Interviewer: The target is a phage gp6-like head-tail connector protein from Paenibacillus, possibly just one domain of it: MAVTLQHVKDYLRIDTDDEDEMLEIMLAAAKESLEQAGVPESEKALYKVAVFLHVSMHYENRNPEKKMDGYDQVFINIIPKLKDGL

The starting design is a 78-residue minibinder: SPPLIEFSREILGAARRAIRRYERAPRKTPEATRRARELIRRSRELSRAIREGAPDEEVADAAIYVLRAYFALLRALN

Folding the sequences together gives this model.
Amino acid sequence: MAVTLQHVKDYLRIDTDDEDEMLEIMLAAAKESLEQAGVPESEKALYKVAVFLHVSMHYENRNPEKKMDGYDQVFINIIPKLKDGL
Amino acid sequence: SPPLIEFSREILGAARRAIRRYERAPRKTPEATRRARELIRRSRELSRAIREGAPDEEVADAAIYVLRAYFALLRALN
């Protein structure tokens, strides 16, 4: 099942449309990043988790002064698992 | 699916570390306490889904809710 803007908003509990344009850009960026890493868009459940993780990382790190350790490592670890599932 | 289960267990490990950090914090704000309780609840739900062999979509949804609660707690802990 494809990840949509509404899915992202539901998961993040965003009740307004104020950030829709930004969230669409983040969603597209997540899919592009996974594609560039060799993980094409799919209906796999783990792909959905990967997209959400990517969007969440960028949404939480909108403020460049608030870098959180461990985020990048979690995302790096999901790529091989997605490829193994192919 | 084994890759989803393996990654979900990594998510649970990260959640446990964040909860432990909350438990050891010298000062606990109400926000951090609320976020920690949510993360604990979501972690139990993901663990149960894995243990019971839930369908992949159910495991993925539970994992996403743990990730959301994890980020919220980390933000609250600063």

How does it sit?

Designer: It leans on the target mainly with its first and third helices. From the first, L4 touches target L46, F7 nestles among target L46, V49, V74, N77, I78 and K81, and E10 forms a salt bridge with target K81. From the third, I64, L67 and F71 cover a largely hydrophobic stretch including target Y11, V49, F52 and L53. Around it, binder E57 and D61 pair with target K48, and binder R75 with target E60. All the structures and binding changes here are computed predictions, not measurements.

Interviewer: The first mutant carries E10→R and L74→P. Is that a gain or a loss for binding?

Designer: Seemingly a large loss, and the model cannot place the binder with confidence. Binder E10 had a hydrogen bond to target N77 as well as its bridge to K81, and arginine would bring a positive charge to that lysine. Binder L74 touched target M68, and proline tends to disrupt a helix. Either replacement could be responsible.

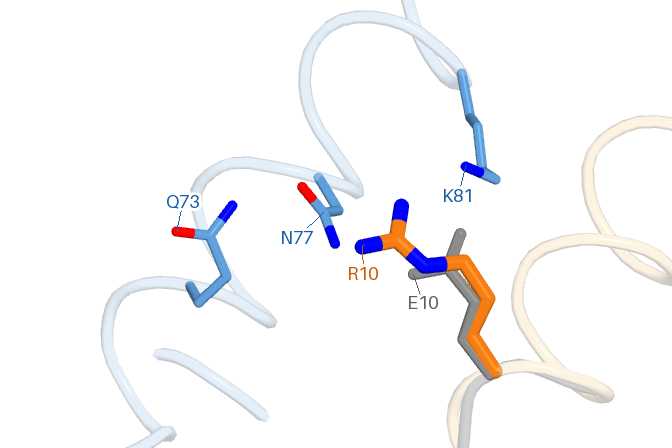
E10→R is laid onto the earlier design's pose near target Q73, N77 and K81, with the old side chain gray, the new one orange and the target's residues blue. These views use one predicted model apiece and draw its polar contacts as dashes; some don't hold up in repeat predictions, and the text doesn't count them.

Interviewer: Should the P3→Q mutant bind worse than the running best, which is the starting design?

Designer: No, it is predicted to bind better. Near the beginning of the first helix, proline lay against target K81, whereas glutamine reaches target G85. Binder F7 loses target N77, but binder L67 and Y70 gain target F75, and binder L74 gains target Y71. The benefit may come from this resettling as much as from glutamine's own contact. This becomes the running best.

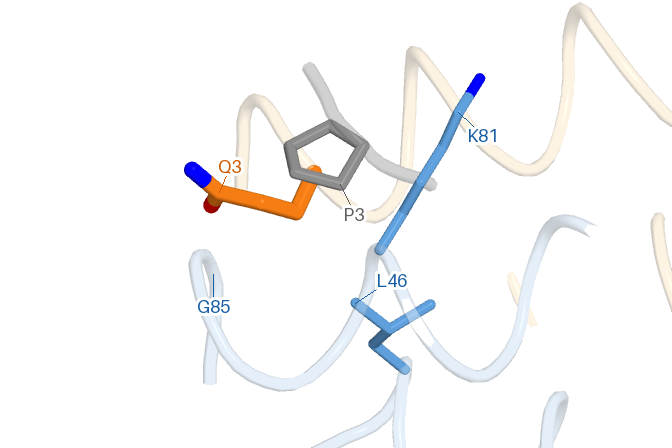
P3→Q is shown with target L46, K81 and G85.

Interviewer: For D61→P with L74→N, which direction does binding take?

Designer: Sharply downward, in the prediction. Binder D61 had a hydrogen bond to target Y11 and a salt bridge to K48, while proline merely rests against Y11. Asparagine at 74 gives up leucine's contacts with target M68 and Y71. Binder E57 also loses its bridge to target K48. The lost contacts and a proline within the third helix are all plausible causes.

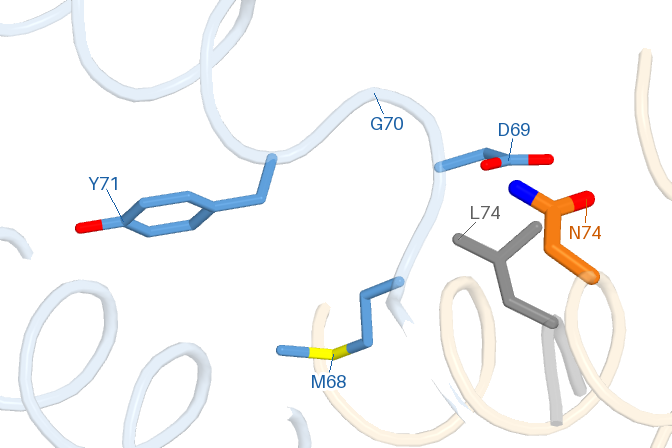
L74→N is shown with target M68, D69, G70 and Y71.

Interviewer: True or false: with L4→F, the binder no longer binds as well as the running best.

Designer: True, it is predicted to bind far less well. Leucine touched target L46, and phenylalanine reaches A45 and V49 too, while binder F7 loses a contact with target L53. Touching more residues need not mean fitting better. My inference is that the ring is too bulky for this spot.

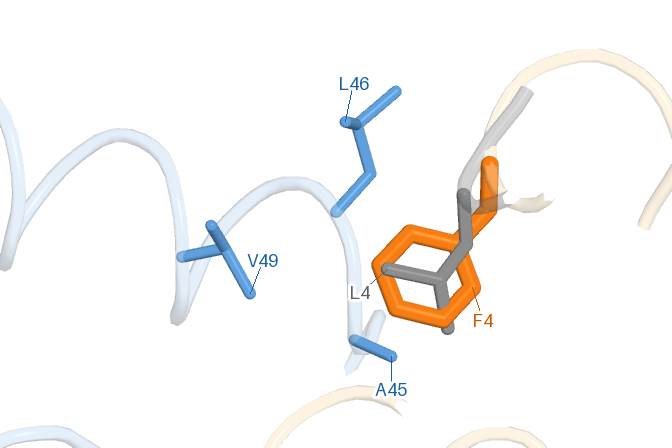
L4→F is shown with target A45, L46 and V49.

Interviewer: How would binding shift if the binder took on P30→R?

Designer: It would probably not shift. The position is in the second helix, and neither proline nor arginine makes steady contact with the target there. The running best keeps its proline.

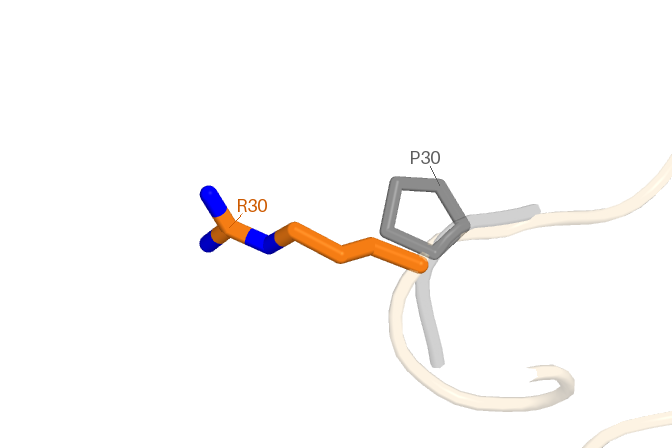
P30→R is shown, with no target residue close enough to be drawn.

Interviewer: Is V66→A a gain or a loss?

Designer: Seemingly neither; the prediction is a wash. Neither side chain has a lasting contact with the target from this third-helix position. Elsewhere, binder Q3 loses target G85 and binder L67 loses target F52 and F75, while binder E57 picks up target M1 and binder F71 picks up target M68. These changes may offset one another. The valine stays.

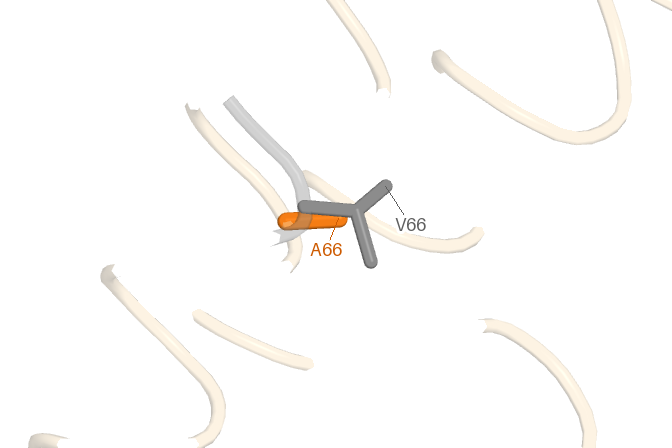
V66→A is shown, with no target residue near enough to appear.

Interviewer: Should A14→E bind worse than the running best?

Designer: No, it is expected to bind about the same. In the first helix, alanine touched target D72 and F75, and glutamate holds on to neither. Binder L67 again loses target F52 and F75, which suggests that these contacts contribute little. The replacement is not kept.

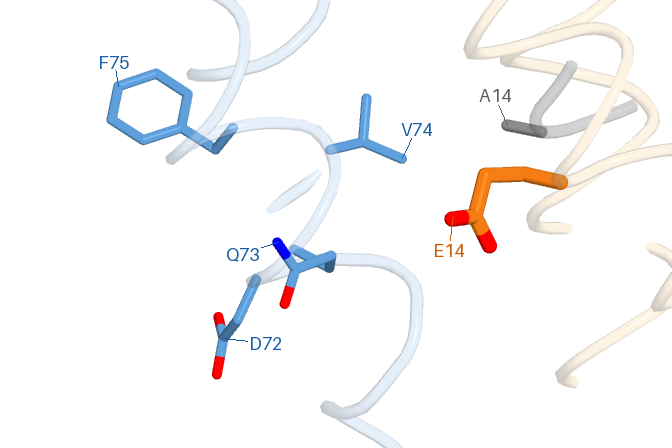
A14→E is shown with target D72, Q73, V74 and F75.

Interviewer: What is the direction of any change with A63→L and R68→M together?

Designer: Upward: predicted binding improves. Both are in the third helix. Alanine only grazed target V49, and leucine sits firmly against it. Arginine donated a hydrogen bond to the backbone of target Y11, but also lay against the positively charged target R13. Methionine instead meets target L12 and F52.

The pose shifts, bringing binder I11 onto target V74 and binder F71 onto target G70 and V74. Binder F7 leaves target V49 and L53, and binder D61 loses its bridge to target K48. Better hydrophobic filling and relief of charge repulsion are both plausible, though I cannot divide the credit. Both replacements enter the running best.

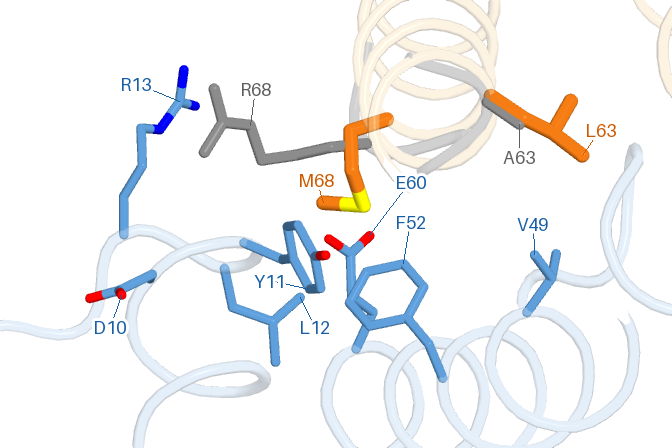
R68→M and A63→L are shown with target residues including Y11, L12, R13, V49 and F52.

Interviewer: True or false: with L4→I and D56→F, the binder no longer matches the running best.

Designer: True, predicted binding is far poorer, and no reliable arrangement of the complex emerges. Isoleucine branches closer to the backbone than leucine, which could spoil the fit against target L46. Phenylalanine puts a large ring where aspartate only brushed target A45. Either might crowd this corner of the target.

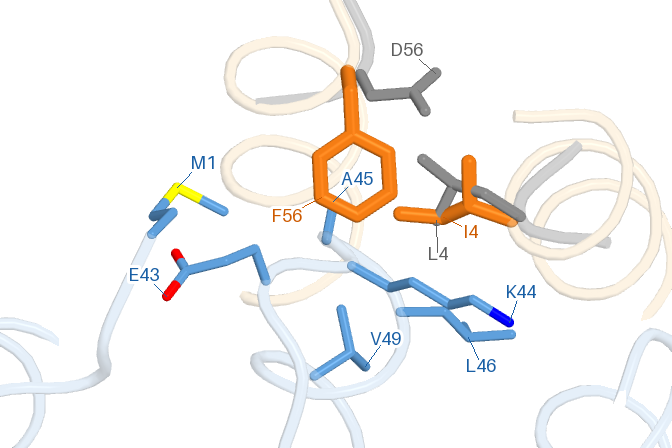
D56→F and L4→I are laid onto the earlier design's pose near target residues including K44, A45, L46 and V49.

Interviewer: How would binding shift with Q3→I and D56→N?

Designer: It would likely weaken. In the running best's pose, binder Q3 lies against target K81, and isoleucine does likewise. Asparagine at 56 skims target A45 just as aspartate did. Binder E6 exchanges a close fit against target K81 for a salt bridge with it. These contacts don't explain the decline.

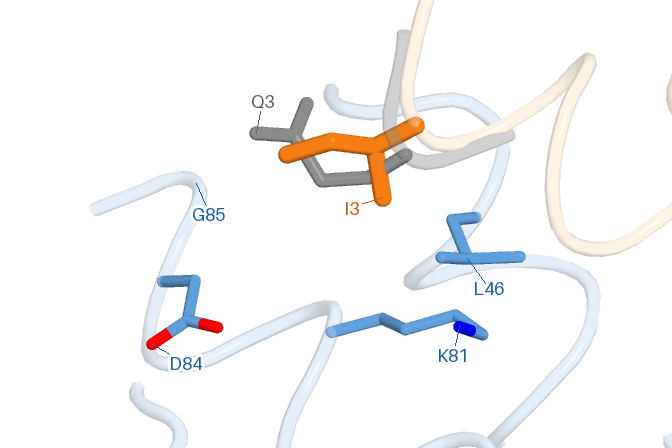
Q3→I is shown with target L46, K81, D84 and G85.

Interviewer: And L4→F on the present running best: gain or loss?

Designer: A large predicted loss. The ring touches target A45 as well as L46, while binder Q3 and E6 no longer rest against target K81. It may be nudging the beginning of the first helix out of place. Phenylalanine has now fared badly on its own in both backgrounds.

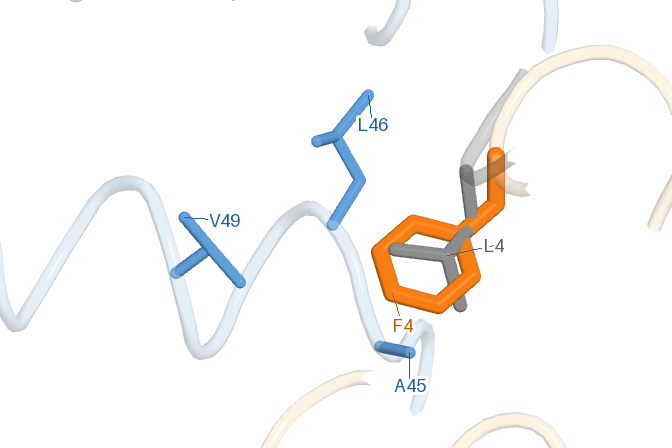
L4→F is shown beside target A45, L46 and V49.

Interviewer: Should I11→Q bind worse than the running best?

Designer: No, about the same in the model. Isoleucine in the first helix lay against target V74, and the polar glutamine only grazes it. That hydrophobic contact seems dispensable, perhaps because binder F7 and F71 also cover the valine. The running best is unchanged.

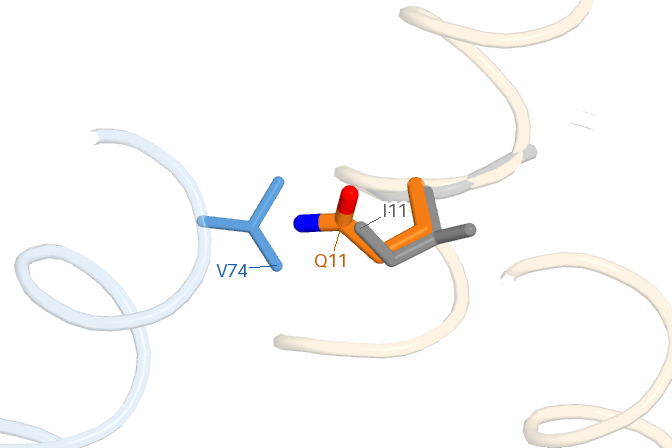
I11→Q is shown with target V74.

Interviewer: Which way does binding move with F7→V and E57→L?

Designer: Downward: the predicted deterioration is large. Valine keeps target L46, I78 and K81 but cannot reach V74 and N77 as the ring did, and binder L4 loses target L46. At 57, leucine trades glutamate's contact with target M1 for A45 and K48, without a charge to complement the lysine. I suspect an underfilled site around binder position 7, but the replacements are not separated.

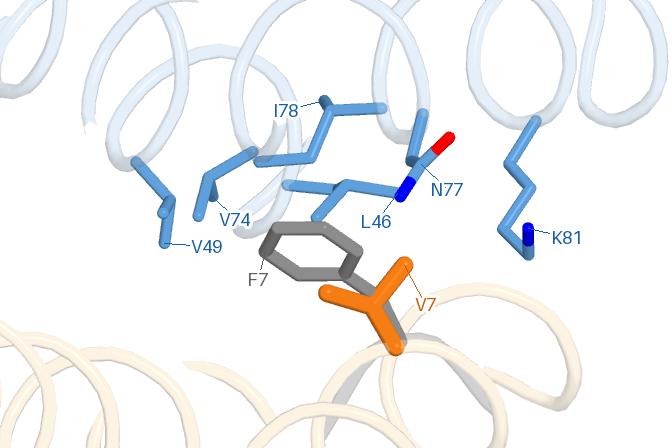
F7→V is shown with target L46, V49, V74, N77, I78 and K81.

Interviewer: True or false: with Q3→A and M68→R, the binder no longer binds as well as the running best.

Designer: True, it is expected to bind less well. Alanine still touches target K81. Arginine at binder position 68 recovers its hydrogen bond to the backbone of target Y11, and binder D61 regains its bridge to target K48. However, methionine's contacts with target L12 and F52 go, and the positive charge is back beside target R13. That fits a preference for methionine, although the alanine may contribute to the loss.

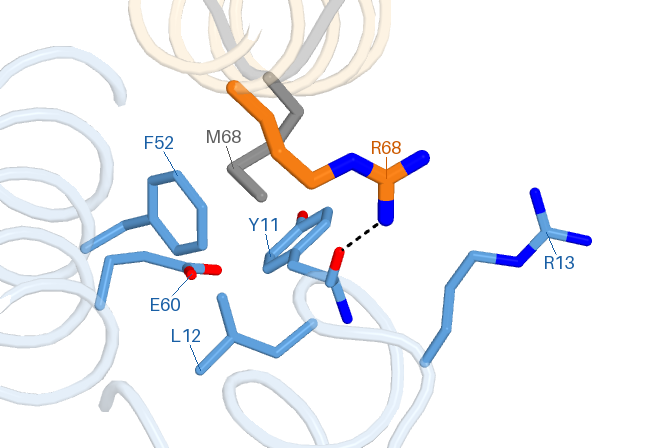
M68→R is shown with target Y11, L12, R13, F52 and E60.

Interviewer: How would binding respond to L4→K with I64→V?

Designer: It would likely weaken greatly, and the prediction settles on no trustworthy pose. Lysine brings a charge to where leucine met the hydrophobic target L46. Valine is a carbon short of the isoleucine that spanned target Y11, V49 and F52. Either could undermine the hydrophobic center of the interface.

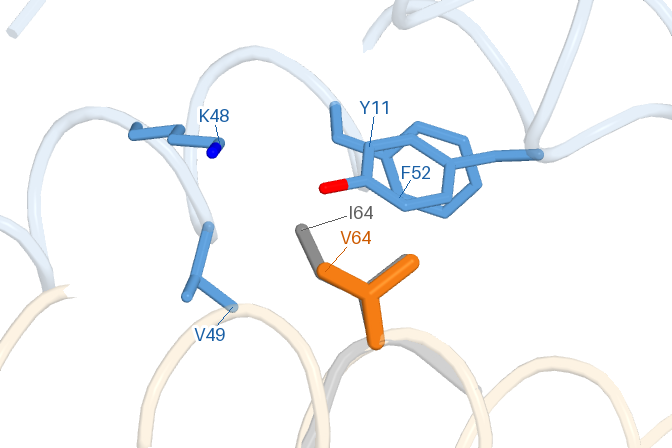
I64→V is laid onto the earlier design's pose near target Y11, K48, V49 and F52.

Interviewer: Are I11→Q and P30→R together a gain or a loss?

Designer: Seemingly a gain, according to the model. Glutamine again has only a glancing contact with target V74, where isoleucine sat closely, and position 30 still has no steady partner on the target. Each replacement alone made no clear difference, P30→R in an earlier background, and the contacts don't account for their joint benefit. Both are carried into the running best.

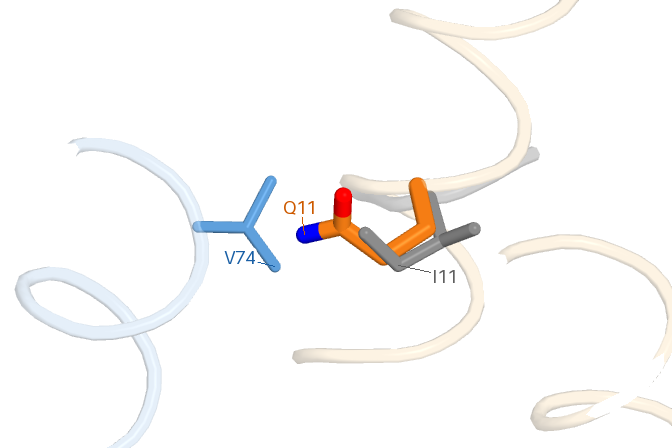
I11→Q is shown beside target V74.

Interviewer: Should L63→K with Y70→W bind worse than the running best?

Designer: Yes, far worse in the prediction, with the binder's placement left uncertain. Lysine puts a charge where leucine met target V49, and burying an unpaired charge is usually costly. Binder Y70 had no steady target contact, but the larger tryptophan might still disturb its surroundings, so I cannot blame the lysine alone.

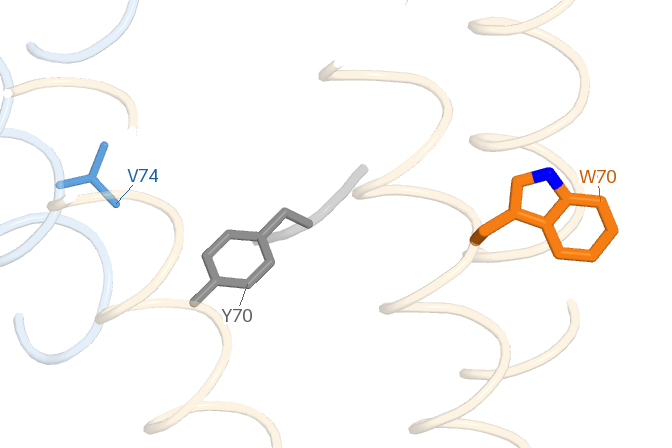
Y70→W is laid onto the earlier design's pose near target V74.

Interviewer: For F7→L with R75→F, what is the direction of any change?

Designer: Steeply downward, as modelled. Leucine at 7 keeps target I78 and K81 but loses L46, V74 and N77. Phenylalanine at binder position 75 touches target K66 and M68, at the price of arginine's salt bridge with target E60. Binder F71 also loses target L53 and V74. Both mutants that shrink F7 fare badly, which suggests the ring matters, though each carries another replacement.

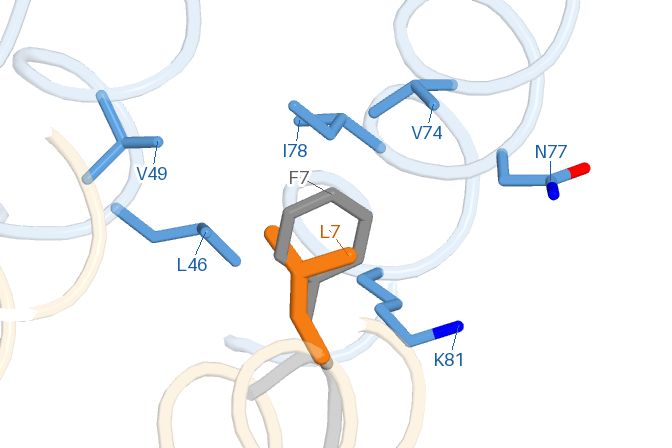
F7→L is shown with target L46, V49, V74, N77, I78 and K81.

Interviewer: True or false: with Q3→R and Y65→F, the binder no longer binds as well as the running best.

Designer: False; it is predicted to bind about as well. Arginine keeps the contact with target K81 and adds a salt bridge to target D84. Phenylalanine rests against target Y11 as tyrosine did, so the hydroxyl seems unnecessary. Binder L67 takes over target L53 from binder F71. The new bridge brings no net benefit, perhaps because it is exposed to water, and neither replacement is kept.

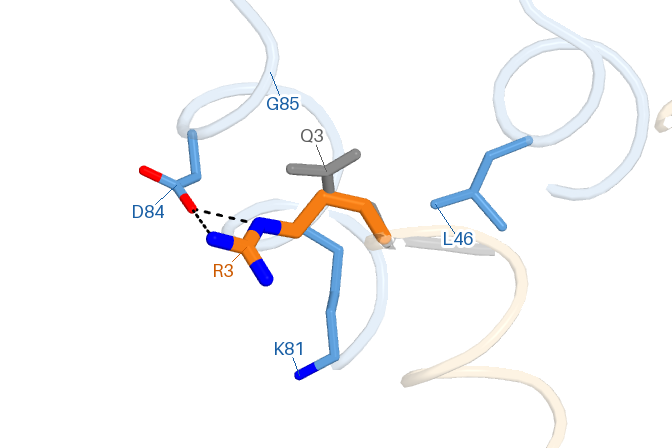
Q3→R is shown with target L46, K81, D84 and G85.

Interviewer: Which design comes out best overall?

Designer: The one carrying P3→Q, I11→Q, P30→R, A63→L and R68→M. Its modelled interface is confident, and it is predicted to bind far better than the start. Its sequence is: SPQLIEFSREQLGAARRAIRRYERAPRKTREATRRARELIRRSRELSRAIREGAPDEEVADALIYVLMAYFALLRALN

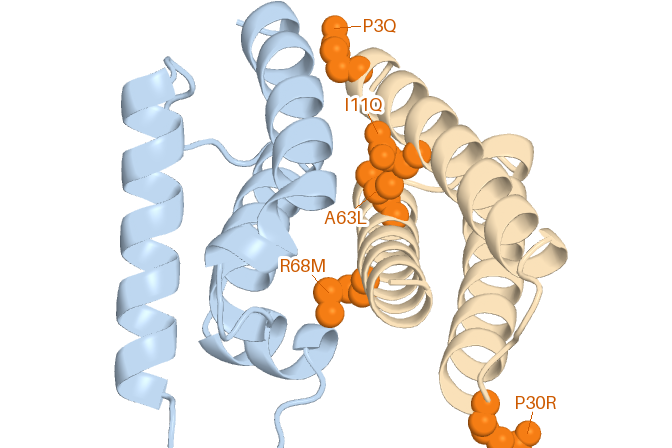
The whole final complex is shown, with the target pale blue, the binder pale orange and the side chains that differ from the start as orange spheres.

Interviewer: What does this target want from a binder?

Designer: The predictions favor closely fitted hydrophobic side chains from the first and third helices. In the first, that means leucine at 4 against target L46, and phenylalanine at 7 reaching from target L46 to V74, I78 and K81. In the third, it means leucine at 63 against target V49, isoleucine at 64 across target Y11, V49 and F52, and an uncharged methionine at 68 by target Y11 and L12. An aromatic ring at 65 meets target Y11, and binder F71, never replaced here, covers target L53, Y71 and V74.

Around that center, the favored design has glutamine at 3 and complementary polar partners: binder E6 and E10 for target K81, binder E57 for target K48, binder D61 for target Y11, and binder R75 for target E60.

The clearest thing to avoid is phenylalanine at 4. On evidence from paired replacements, the predictions also disfavor shrinking binder F7 or I64, lysine at 4 or 63, arginine at 10 or 68 facing the target's positive charges, and proline within the third helix.